Reading side-chain changes in a minibinder

The target is a DUF2867 domain-containing protein from Mycobacteriaceae.

Target sequence: MTDNLPYIDEHTVRVDAPRRAVWHGLRWYVESLLRGTERNPLVALLGPQPRAGFDVAESVEEQRLSLTGRHRFSRYRLHFELSDAPGGGTCVHARSYAAFPGLHGSVYRALVIATRLHVVATNYMLHGIRAAVVGKSR

Starting binder sequence: SEERRRREEERRAVEEAAELGRELLRELLERARATGDPDRGMEALLHFPISVLEAFDEAEANGRRLTPEFVRAALESAAMEARVLLLLN

In silico complex, binder last:
Amino acid sequence: MTDNLPYIDEHTVRVDAPRRAVWHGLRWYVESLLRGTERNPLVALLGPQPRAGFDVAESVEEQRLSLTGRHRFSRYRLHFELSDAPGGGTCVHARSYAAFPGLHGSVYRALVIATRLHVVATNYMLHGIRAAVVGKSR
Amino acid sequence: SEERRRREEERRAVEEAAELGRELLRELLERARATGDPDRGMEALLHFPISVLEAFDEAEANGRRLTPEFVRAALESAAMEARVLLLLN
Repeated sequence: MTDNLPYIDEHTVRVDAPRRAVWHGLRWYVESLLRGTERNPLVALLGPQPRAGFDVAESVEEQRLSLTGRHRFSRYRLHFELSDAPGGGTCVHARSYAAFPGLHGSVYRALVIATRLHVVATNYMLHGIRAAVVGKSR
Repeated sequence: SEERRRREEERRAVEEAAELGRELLRELLERARATGDPDRGMEALLHFPISVLEAFDEAEANGRRLTPEFVRAALESAAMEARVLLLLN
């Protein structure tokens, strides 16, 4: 379920591959990530719903993939969008939206957003997506 | 009033988390990069906020107030745990 969630930021990576290949890599990466988080006991401490941390809220082939979820300290959405890169290739945009209710939500926001840990984690995911596409050429 | 004092204390606790958290995370990021293992580095970095929140949750369950002093101690402890994880890489 998605509400009117405040916008946080957007990060982009360029992948030197056509949209179809990038879309496949994005879907593979997300599926692999969610299998890992579903089994991670550290993630379980956050009390995520769904258990893996995200549900797929929207999937439009070769265009966008929206993930949504919540845990004890935050409600959030992570939106991936593909676009044509100038000069060739495909850009993957990751947009984040989240609310952090209450005092403990505010502390969580400080620890994740104000520290820029969110930026590091988002770019780590985008790099992983690009690696998945490039490493799986063909 | 006491309610106003409580709200101000809570505001300071959030500010402390942001200020000290940025300093500690900057250090932890440098250490993570030095390991040369980005996957394990990221895991240790994510451990930091989760450990703080675990301490936060335990304190609230026991009726303790989330003072700036408590937040500082929790951050310092979580940072030490993350440092150890990065050394055991």

Every structure and outcome here comes from computation, and none from measurement.

Problem: What does L25->F, in binder helix 1, do to the starting design?

Solution: Predicted affinity rises sharply, and this mutant becomes the incumbent. Phenylalanine keeps leucine's contacts with target T115 and L117 and also reaches V120, so the ring probably covers this largely nonpolar patch more fully. Elsewhere, binder E54 gains a salt bridge to target R72, while binder R22 and M42 lose touch with target T115 and V120, respectively.

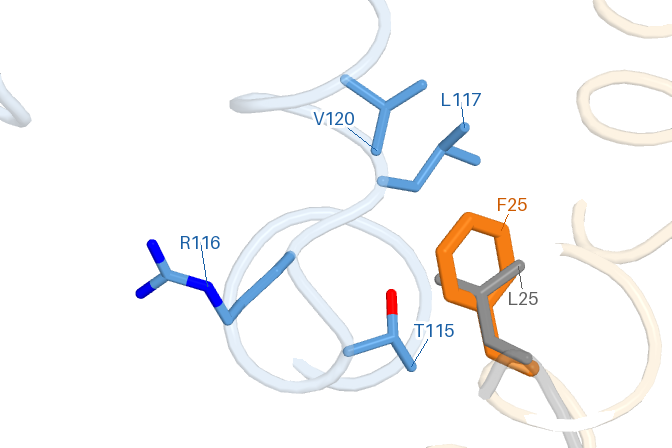
L25->F is shown with the old side chain gray, the new one orange, and target T115, R116, L117 and V120 blue. Dashes in these pictures mark polar contacts in a single prediction; the text goes by what most predictions agree on, which may be fewer bonds.

Problem: How does F48->D, in helix 2, compare with the incumbent?

Solution: It ranks far lower. Phenylalanine only grazes target L111, but with aspartate the model finds no reliable binding arrangement. The ring may support the binder's own fold, which a small charged group would do poorly.

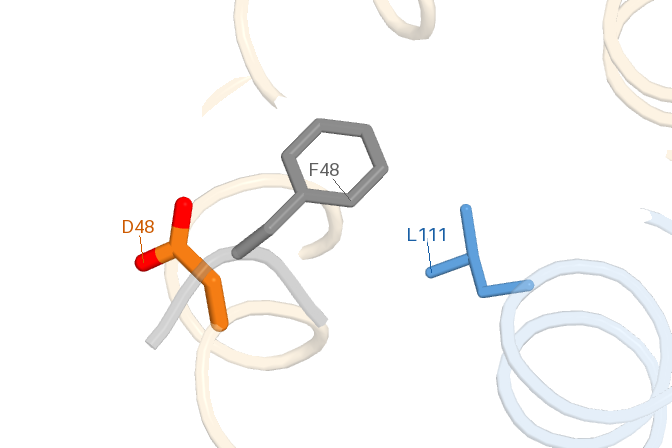
F48->D appears beside target L111.

Problem: What follows from L75->W, in helix 3?

Solution: The replacement is predicted to destabilize the complex severely. Leucine rests against target L111, and tryptophan adds V107. However, the E54 salt bridge disappears, and binder P49 and F56 lose target V112 and H104, respectively. The bulky ring seems to disturb helix 2's fit.

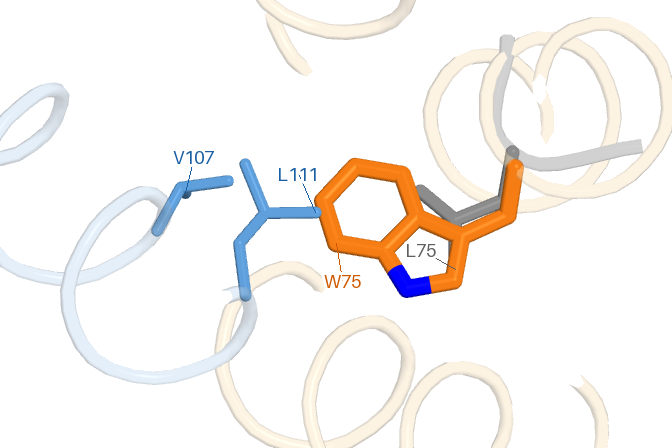
L75->W is drawn with target V107 and L111.

Problem: Where does L53->M, in helix 2, rank?

Solution: It ranks higher, and M53 joins F25 in the incumbent. Methionine retains leucine's contacts with target F73 and Y108 and adds H104. Its longer, flexible chain plausibly fits among these rings better than a branched one.

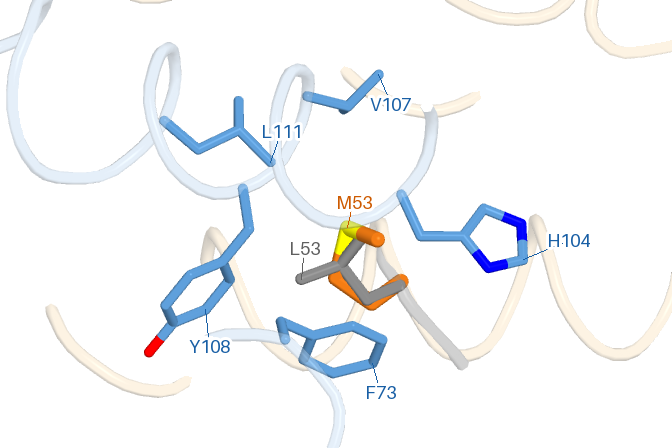
L53->M sits among target F73, H104, V107, Y108 and L111.

Problem: What happens with F25->Q, in helix 1?

Solution: Predicted affinity falls, so F25 stays. Glutamine still meets target T115 and L117 but misses V120, and its polar amide is probably a poorer partner for this patch than a broad hydrophobic ring.

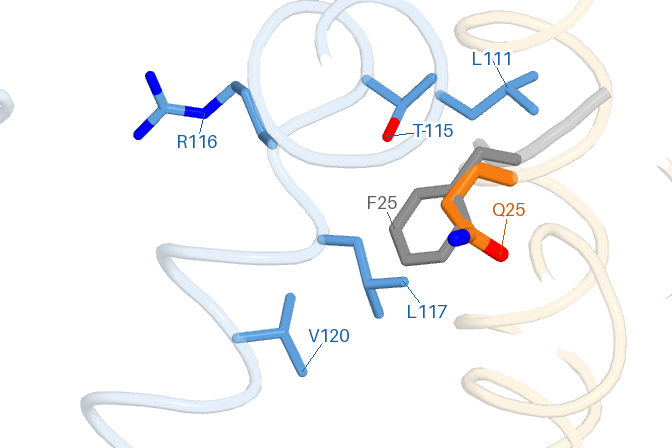
F25->Q is shown with target L111, T115, R116, L117 and V120.

Problem: How does H47->N, in helix 2, fare?

Solution: The ranking hardly moves, and the incumbent stands. Histidine and asparagine both lie against target L42, suggesting that this contact does not require a ring.

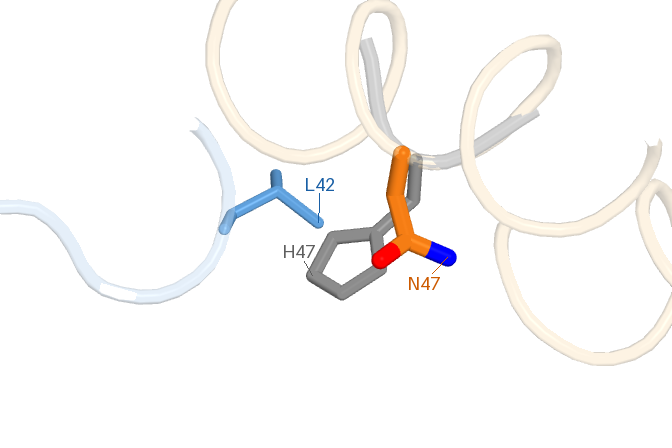
H47->N appears next to target L42.

Problem: What is the effect of P38->W, in helix 2?

Solution: Predicted affinity is about the same, so P38 remains. Proline just brushes target Y124, whereas tryptophan settles against both V120 and Y124, and binder L46 gains target L117. The contacts do not explain why this extra packing brings no benefit.

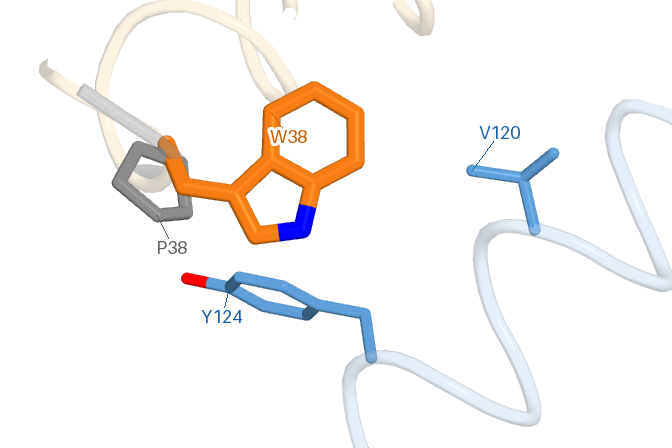
P38->W is drawn with target V120 and Y124.

Problem: With M53 now in the binder, what does L75->W do in helix 3?

Solution: By the model, this mutant is less likely to bind, and L75 is kept. Tryptophan again adds target V107 to L111, while binder M53 gains target L111 and binder F56 gains target L103. These gains do not account for the decline, though crowding would fit both tryptophan results.

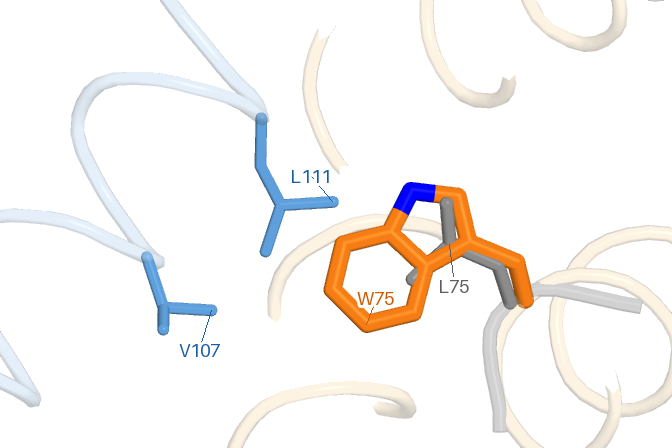
L75->W is seen alongside target V107 and L111.

Problem: How does the complex respond to I50->E, in helix 2?

Solution: Predicted affinity decreases steeply. Isoleucine nestles against target L42, L45 and L46, while glutamate holds no lasting contact. The binder shifts, and its E60 loses a hydrogen bond to target H104. Burying a charge among leucines is costly, which likely drives the rearrangement.

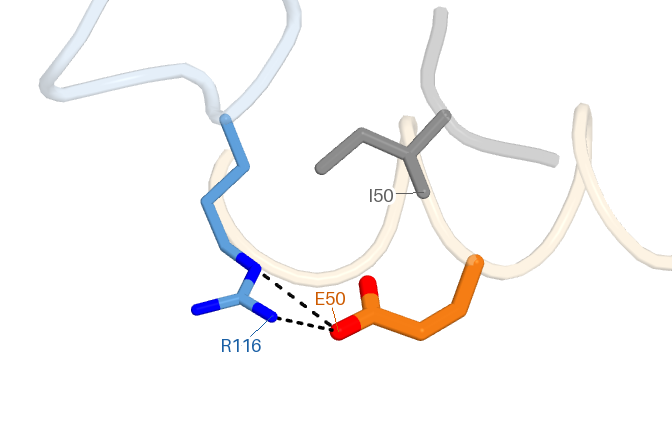
I50->E is shown with target R116, the old binder laid onto the new pose.

Problem: What comes of R22->E, in helix 1?

Solution: The mutant ranks about level with the incumbent, which keeps R22. Arginine touches target A114 and hydrogen-bonds to its backbone, whereas glutamate only skims A114 and T115. That bond apparently contributes little, perhaps because water can take its place.

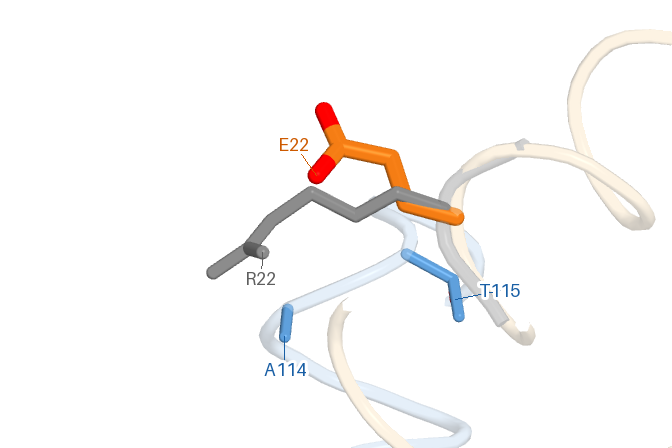
R22->E appears with target A114 and T115.

Problem: Where does L29->V, in helix 1, place?

Solution: It ranks much the same and is not adopted. The shorter valine nearly loses leucine's contact with target V120, and binder F25 loses V120 too. Phenylalanine's advantage at position 25 therefore probably involves more than reaching that residue.

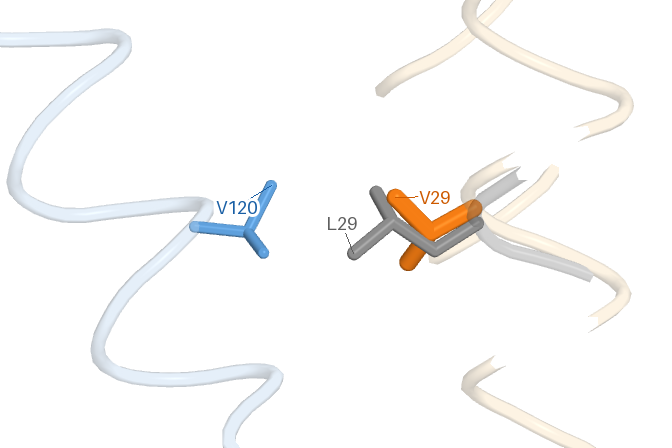
L29->V is drawn beside target V120.

Problem: What does D57->L, in helix 2, change?

Solution: Predicted affinity holds roughly steady, and D57 stays. A salt bridge to target R72 gives way to packing against target F73, while binder E60 gains packing with target H104. The new contacts may offset the lost charge pair.

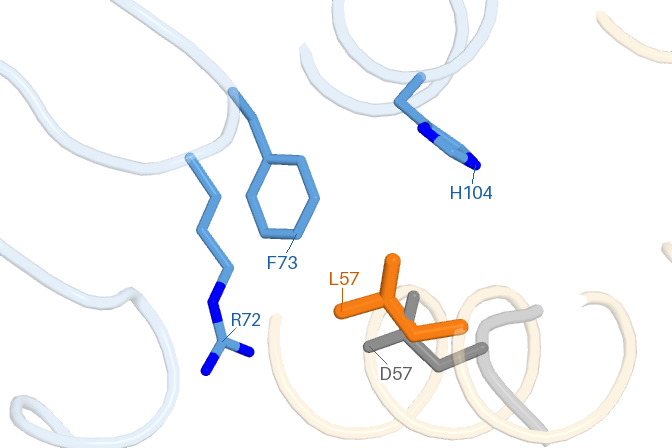
D57->L is shown with target R72, F73 and H104.

Problem: How does E60->Q, in helix 2, compare?

Solution: The model finds it about equally likely to bind, leaving the incumbent in place. Both side chains hydrogen-bond to target H104, so the negative charge seems unnecessary.

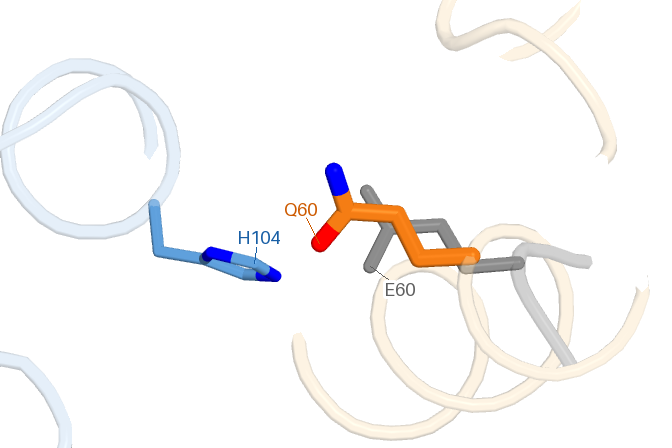
E60->Q appears beside target H104.

Problem: What results from E43->A, in helix 2?

Solution: The ranking is essentially unchanged, and E43 is retained. Glutamate makes only glancing contact with target N40 and L42, and alanine with L42 alone, as might be expected at an interface's rim. Binder L66 gains target H104 without evident benefit.

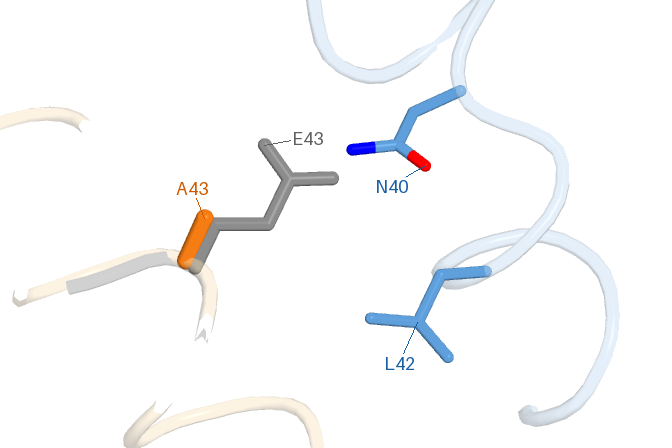
E43->A is drawn with target N40 and L42.

Problem: How does P49->W, in helix 2, affect the complex?

Solution: It is predicted to destabilize it greatly. Proline fits against target L111, V112 and L117, and tryptophan trades L111 for F73. Contacts form elsewhere, but binder E10, M53 and E54 lose target L103, H104 and L45, respectively. A large ring in this compact site probably forces the binder to sit differently.

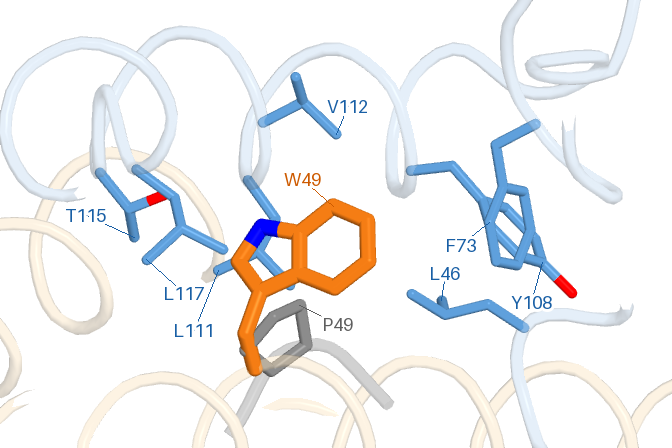
P49->W sits among target L46, F73, Y108, L111, V112, T115 and L117.

Problem: What does G21->Q, in helix 1, bring?

Solution: Predicted affinity decreases, so G21 stays. Glycine scarcely meets target T115, while glutamine presses against A110 and L111. Despite other gains, binder E10 and L66 lose target L103, and binder V14 loses target S106. Having no side chain here may let helix 1 lie closer to the target.

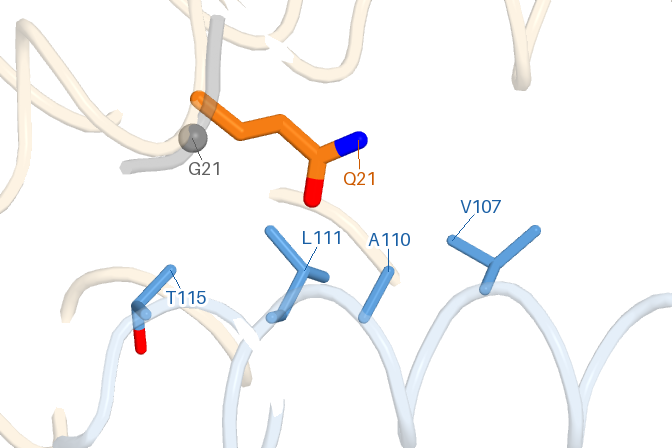
G21->Q is shown with target V107, A110, L111 and T115.

The best design overall carries L25->F + L53->M. It ranks far higher than the start, and its interface is predicted with confidence.

Final binder sequence: SEERRRREEERRAVEEAAELGRELFRELLERARATGDPDRGMEALLHFPISVMEAFDEAEANGRRLTPEFVRAALESAAMEARVLLLLN

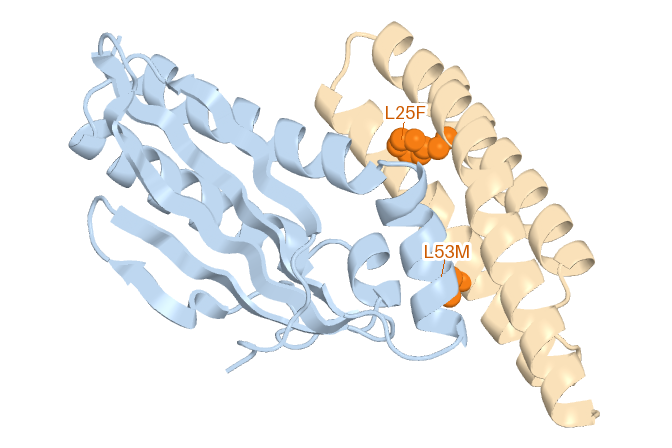
The whole final complex is shown with the target pale blue, the binder pale orange, and the side chains from L25->F + L53->M as orange spheres.

For this target, the predictions favor a hydrophobic interface with closely matched side-chain sizes. Binder position 25 does best with phenylalanine over target T115, L117 and V120, and position 53 with flexible methionine among target F73, H104 and Y108. Position 50 suits a nonpolar side chain against target L42, L45 and L46. Near target L111, the model prefers the binder's tiny G21, compact P49 and medium-sized L75, along with F48, which may support the fold.

Binder positions 22, 29, 38, 43, 47, 57 and 60 each tolerate the one replacement tried. The predictions argue against negative charge at 48 or 50, glutamine at 21 or 25, and tryptophan at 49 or 75, even where a larger side chain makes new contacts.